The target was a Zn-dependent protease from Actinomycetes, and the sequence used may cover only one domain of it. The site was a mostly helical surface with a short stretch of loop.

Target sequence: MMEQRYETYERARLFFELRDPAEAARILEPLAEEQPGNRTVIELLGRAYFHSAQLSRAEETFRRLVDLDPCNAWAHEVLARTLERQSRPGEAEPFRKLALAMGGKTAY

Starting design, a 68-residue minibinder: STELEQKKIEKEVLEELLRKAKAKLAGLENSGDNSSNTQREMANKRVLIGFIKHFIREVTREIAALES

Predicted structure:
Amino acid sequence: MMEQRYETYERARLFFELRDPAEAARILEPLAEEQPGNRTVIELLGRAYFHSAQLSRAEETFRRLVDLDPCNAWAHEVLARTLERQSRPGEAEPFRKLALAMGGKTAY
Amino acid sequence: STELEQKKIEKEVLEELLRKAKAKLAGLENSGDNSSNTQREMANKRVLIGFIKHFIREVTREIAALES
């Protein structure tokens, strides 16, 4: 069980690194459902949605990450960018301000 | 949308974030868990609340200026 989930995660990470974020997302969706508190899985799923331009799904996923890890500057930053890509700058600005206040460094 | 509308949206988001952070902090305080991990999480929540309150004050002033 644990080894299967780790192997599934690593397969998704490989597809993400090979510039196939849509396939990475497809692999991660059931894993994130099984492990709703797993920040590592949810983070990669959010990145996979973001880089495959599934912006509504990326937003939902990054909101889950912010809820799980509310002092995570990076999570606030990527949520802000996701909202900006959806042309919602007023909604993004609080998250951008919080990310900056936390001293976050951005790596998408 | 207008600058005023954008600032009102910012304030609404910040107010919801404040409500959520206060609810989470209250849950931690009521847990009776005095572990160092829980005390650290509570301290982090208090810092987060401080930032949110600061930004609410800032955007509230900006709204007032735009309405004057």

On the target, the helical residues P94, F95, L98, A101 and M102 offered a nonpolar patch, with G90 and the charged E91, E93 and K97 nearby. D67 and the loop residues P70 and C71 formed another part of the site. The starting binder met the target's G90 to K97 stretch with Q6, I9, E10, V13, L14 and L17 from helix 1, while its helix 2 brought N44, F51, F55 and E58 to the interface.

All structures and binding effects here were computed, and none should be taken as an experimental result. Each round made one swap in the current lead, which at first was the starting design.

Round 1. If E41D was applied to the binder, predicted binding went down sharply. E41, in helix 2, had no stable contact with the target, and the variant could not be placed on the target with confidence. Aspartate keeps the charge but is shorter and less favorable in a helix, so the cost may have been structural; the contacts did not explain it. The starting design remained the current lead.

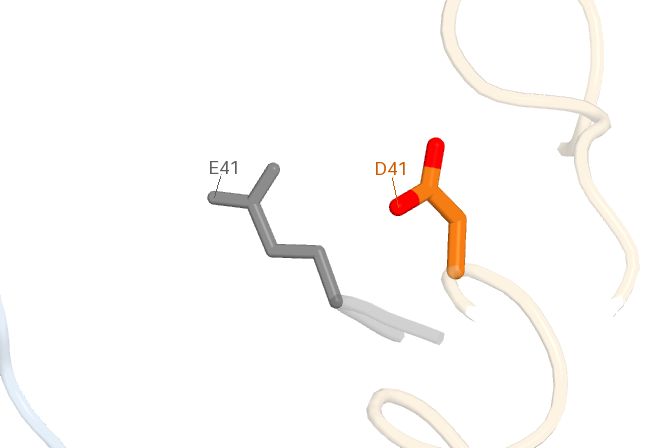
E41D, with the variant laid onto the earlier design's pose, the old side chain in gray and the new in orange; target residues, blue in close-ups, were too distant to draw here. Here and below, any dashes link polar atoms that lie close in one sampled model; a bond that most other predictions lack is treated as absent in the text.

Round 2. E12A was evaluated next, and the result was a tighter predicted binder than the current lead. Neither glutamate nor alanine at this helix 1 position had any lasting contact with the target. Alanine favors helices and may have steadied this one, though the interface itself offered no explanation. E12A was carried forward.

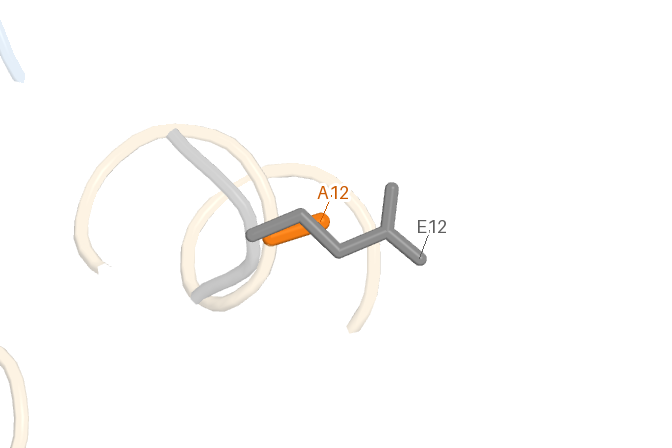
E12A, with no target residue near enough to draw.

Round 3. For the L28A variant, the modelled interface bound better. Position 28, in helix 1, stayed clear of the target before and after, but contacts shifted elsewhere. The binder's K20 gained a salt bridge to target D67, its K24 hydrogen-bonded to the backbone of that same residue, and its L48 settled against target P70, while its V13 left target E91. Removing the bulky leucine may have let the helices sit more closely against the D67 and P70 region. L28A joined E12A in the current lead.

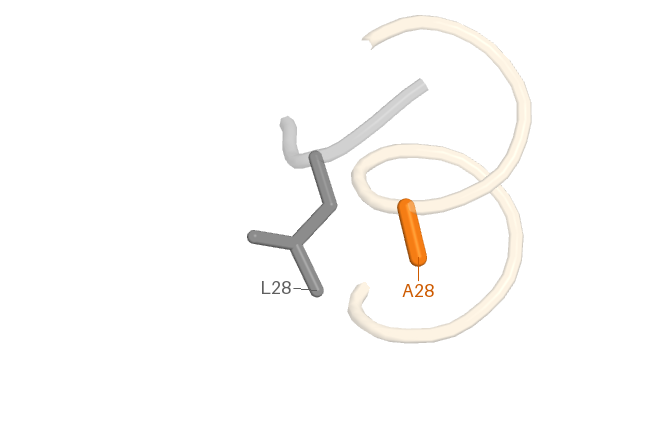
L28A, with no target residue within drawing distance.

Round 4. Introducing L17A gave a decline in predicted binding. L17, in helix 1, had rested against the ring of target F95, and alanine no longer reached it. The binder's K24 also lost its hydrogen bond to target D67, while its V13 and V47 picked up target E91 and C71, respectively. Lost nonpolar contact was a possible cause, but could not be separated from these wider shifts. The swap was dropped.

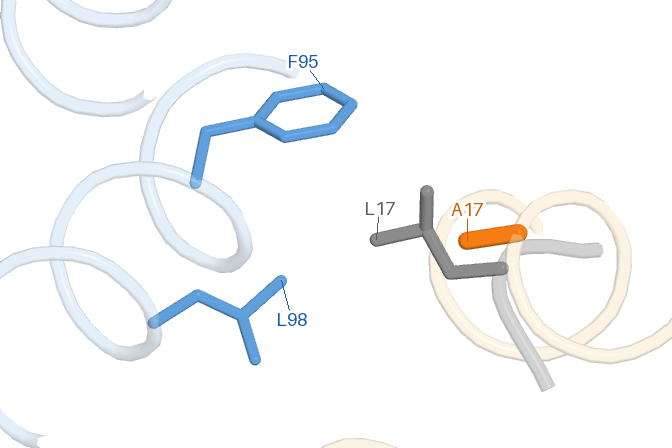
L17A beside target F95 and L98.

Round 5. When F55W was applied, computed binding fell steeply. F55, in helix 2, lay against target K97, L98 and A101, and tryptophan touched the same residues. Elsewhere, the binder lost the K20 salt bridge to target D67, the L48 contact with target P70 and the F51 contact with target M102, although its V13 regained target E91. The larger ring may have displaced the binder enough to loosen these other contacts. F55 was retained.

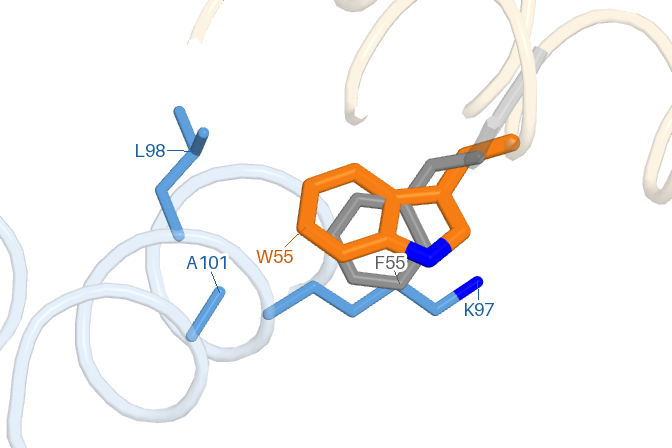
F55W with target K97, L98 and A101.

Round 6. The swap under evaluation was F55E, and it gave a far looser predicted binder than the current lead. Glutamate kept contact with target K97 but gave up L98 and A101. The binder's K20 and K24 both lost their bonds to target D67, and its E58 lost a salt bridge to target K97. New contacts from binder V13, K45 and V47 to target E91, P70 and C71, respectively, did not compensate. A carboxylate probably suited this largely nonpolar spot poorly, even with a lysine close by. The current lead was unchanged.

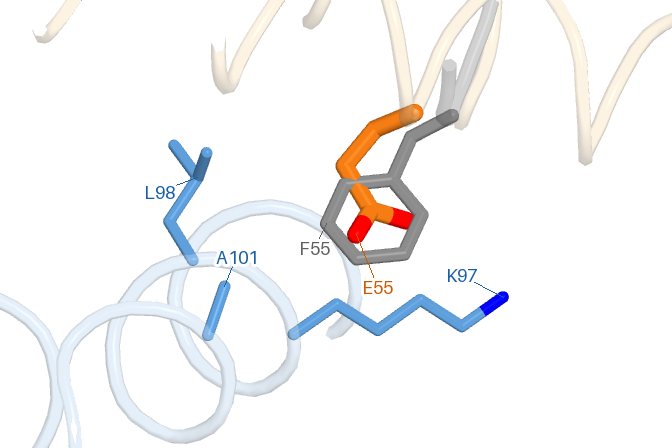
F55E facing target K97, L98 and A101.

Round 7. For the F55M variant, the interface was predicted to bind far worse. Methionine reached target K97 and L98 but not A101. The binder's F51 came away from target M102, its I52 from target L98, and its E58 from the salt bridge with target K97, while its V13 again met target E91. Nonpolar character alone seemed insufficient. Taken with tryptophan and glutamate, this suggested that the size and flat shape of phenylalanine mattered, and F55 stayed.

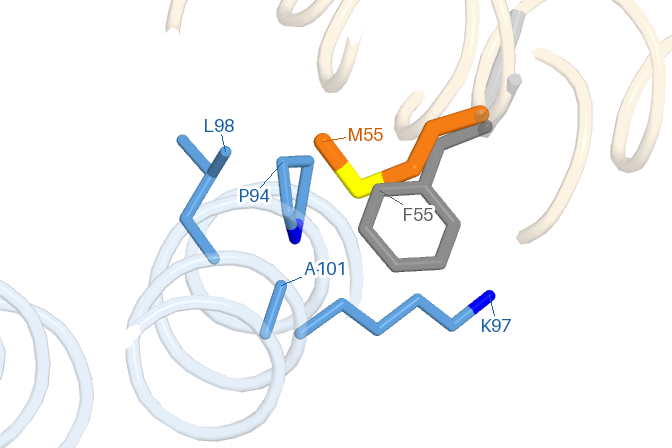
F55M among target P94, K97, L98 and A101.

Round 8. Introducing I9Y brought a large decline in expected binding. I9, in helix 1, had lain across target G90 and E91. Tyrosine still touched E91 and added a hydrogen bond to it, but no longer covered G90. Glycine leaves the target's backbone exposed, and a compact aliphatic side chain may have fitted that surface better than a long aromatic one. The swap was not kept.

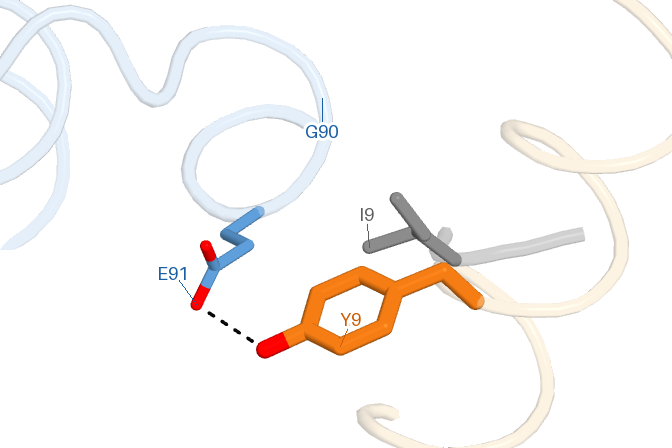
I9Y next to target G90 and E91.

Round 9. With E10L applied, predicted binding went down by a wide margin. E10, in helix 1, had nestled against target G90, E93 and P94 and formed a salt bridge with target K97. The leucine variant yielded no reliable bound arrangement, so its contacts could not be read. Leucine cannot pair with a lysine's charge, which was a plausible reason for the loss. E10 remained in place.

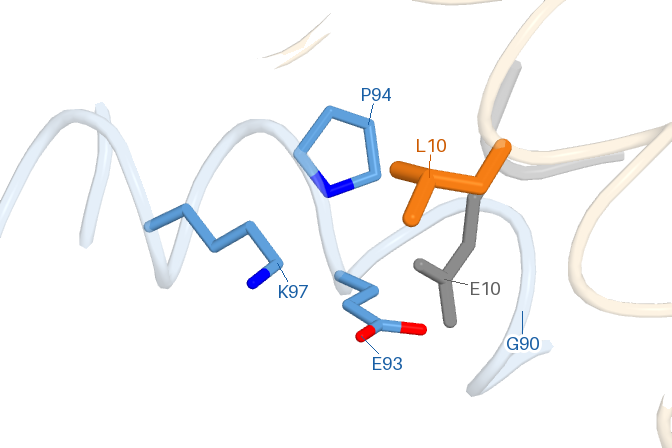
E10L with target G90, E93, P94 and K97.

Round 10. It was Q6G that was evaluated, and the variant was a looser binder than the current lead in the prediction. Q6, early in helix 1, had hydrogen-bonded to the backbone of target G90, whereas glycine only grazed that residue. The missing bond probably contributed, and glycine's flexibility may also have frayed the helix. The swap was set aside.

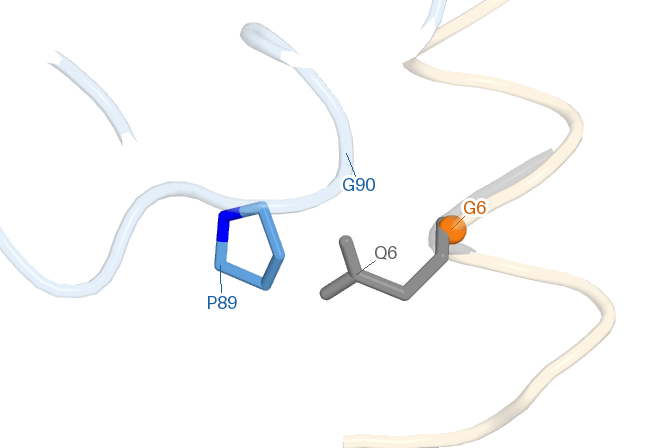
Q6G near target P89 and G90.

Round 11. For the K45L variant, the computed interface bound better. K45, in helix 2, had only brushed target C71, and leucine made firm contact with it. Cysteine is fairly nonpolar, so a branched hydrocarbon was likely a better neighbor than a flexible, charged lysine. The gain came even though the binder's K24 lost its hydrogen bond to the backbone of target D67. The current lead became E12A+L28A+K45L.

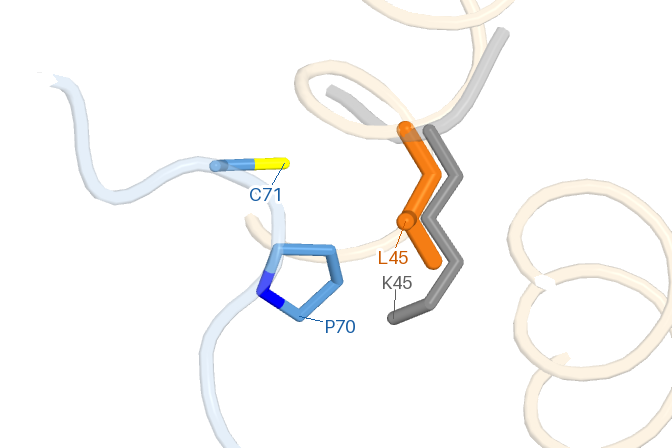
K45L beside target P70 and C71.

Round 12. Introducing L17S produced no real shift in predicted binding. The binder's leucine had leaned on target F95, and serine made only glancing contact. This qualified round 4, since a small side chain at position 17 did not always carry a penalty. The current lead now contained K45L, which might have reduced its reliance on L17, but the contacts did not settle why serine and alanine differed. L17 was kept.

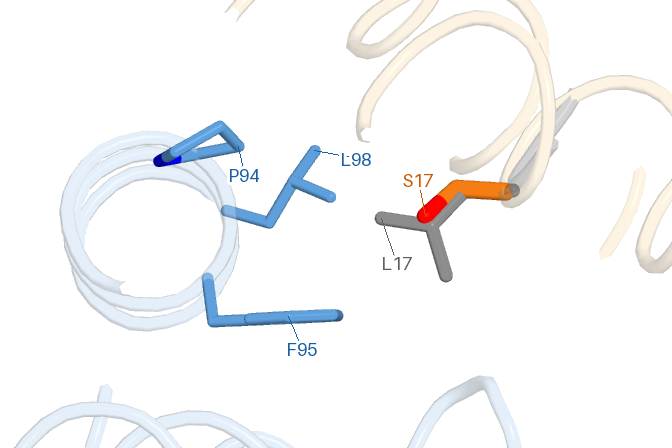
L17S with target P94, F95 and L98.

Round 13. If K24H was applied, modelled binding stayed about flat. K24, in helix 1, sat against target P70. Histidine preserved that contact and restored the hydrogen bond to the backbone of target D67, and the binder's L45 extended to target P70 as well. As in round 11, this hydrogen bond appeared to count for little. The swap was not carried forward.

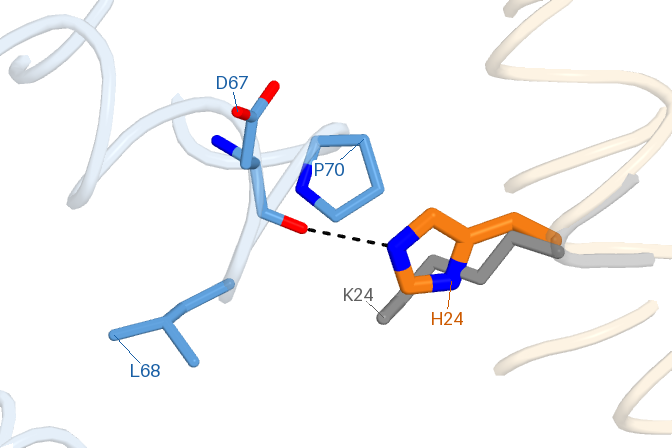
K24H near target D67, L68 and P70.

Round 14. E10Y came up for evaluation, and the result was a much looser predicted binder than the current lead. Tyrosine lay against target E93, P94 and K97, but lacked glutamate's salt bridge to K97 and its contact with G90. The binder's K7 was no longer close to the like charge of target K97, yet any relief from that was outweighed. Like leucine, tyrosine pointed to a need for charge at position 10. The current lead stood.

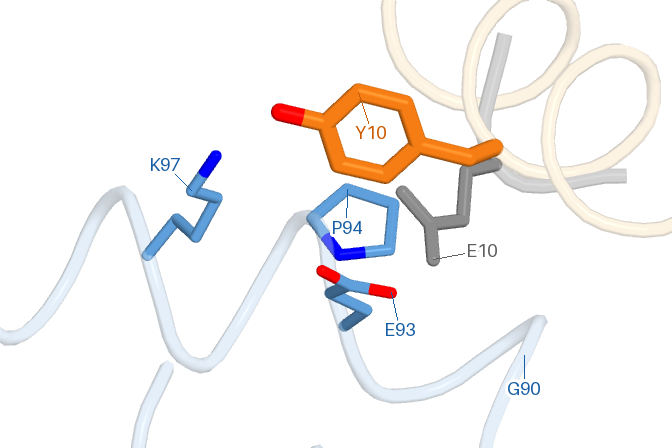
E10Y among target G90, E93, P94 and K97.

Round 15. For the G27A variant, the interface was expected to bind much as before. Neither residue at this helix 1 position held a contact with the target. Alanine usually stabilizes a helix relative to glycine, but no benefit showed here, and G27 stayed.

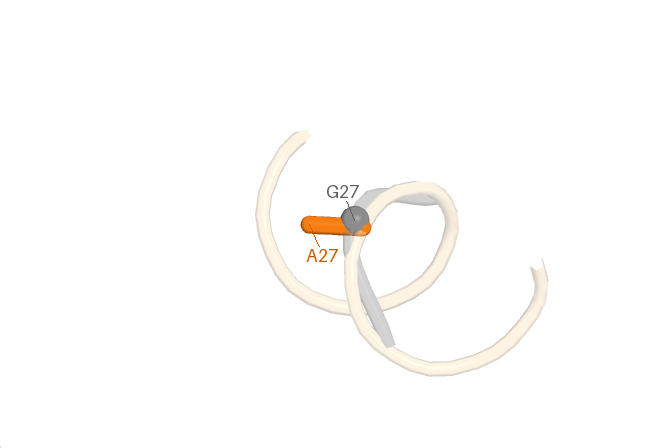
G27A, with no target residue close enough to be shown.

Round 16. Introducing F51M left computed binding essentially where it was. F51, in helix 2, covered target A101 and M102, and methionine did the same. This spot seemed to accept a sizeable nonpolar side chain with or without a ring, in contrast to binder position 55. The current lead kept F51.

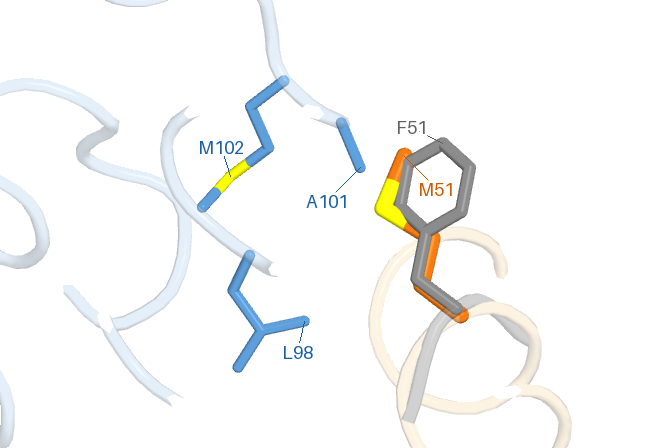
F51M beside target L98, A101 and M102.

Round 17. When E10R was applied, predicted binding went down. Arginine maintained the contacts with target G90, E93 and P94, but made its salt bridge to E93 instead of K97. The binder's I9 lost contact with target G90, and its K7 was no longer near target K97. The loss was smaller than with leucine or tyrosine, perhaps because arginine still found a charged partner. The swap was dropped.

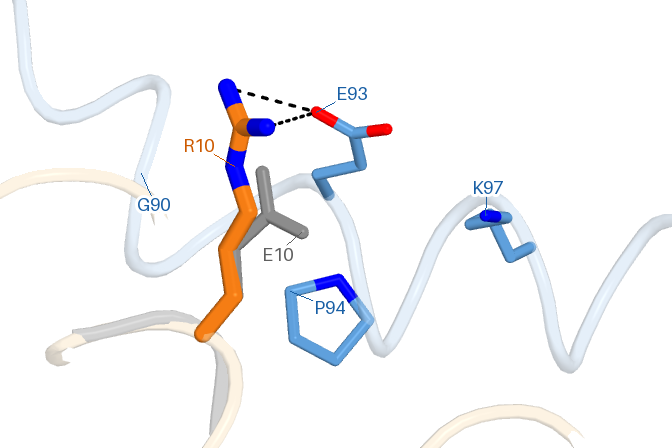
E10R with target G90, E93, P94 and K97.

The best design of the series was E12A+L28A+K45L. Its predicted binding was far better than that of the starting design, and its interface was modelled with confidence.

Final sequence: STELEQKKIEKAVLEELLRKAKAKLAGAENSGDNSSNTQREMANLRVLIGFIKHFIREVTREIAALES

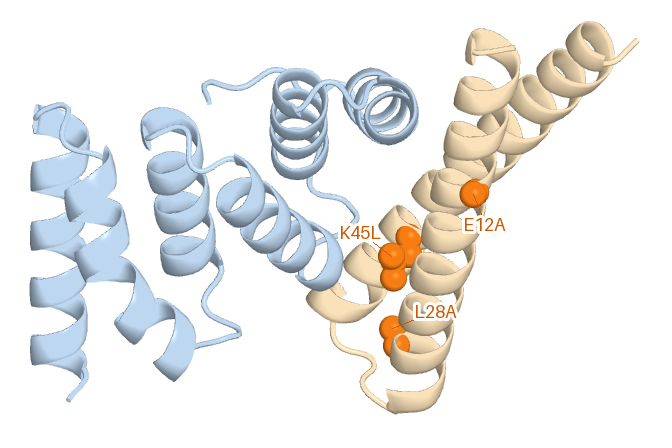
The whole final complex, with the target in pale blue, the binder in pale orange and the side chains of E12A+L28A+K45L as orange spheres.

The predictions favored a binder anchored by phenylalanine at position 55, against target K97, L98 and A101, and by glutamate at position 10, paired with target K97. Near target G90, they preferred a compact isoleucine to tyrosine at binder position 9, and a hydrogen-bonding glutamine to glycine at position 6. They also favored leucine over lysine at binder position 45, against target C71, and alanine at positions 12 and 28, outside the interface.

In the best model, binder V13, L14, N44, L48 and I52 supplied further packing, while K20 and E58 paired with target D67 and K97, respectively; none of these binder positions was varied. Methionine at binder position 51 and histidine at 24 were tolerated, and position 17 gave mixed results, leaving leucine the cautious choice against target F95. The predictions argued most strongly against a larger, more flexible or charged side chain at binder position 55, an uncharged one at 10, tyrosine at 9 and aspartate at 41.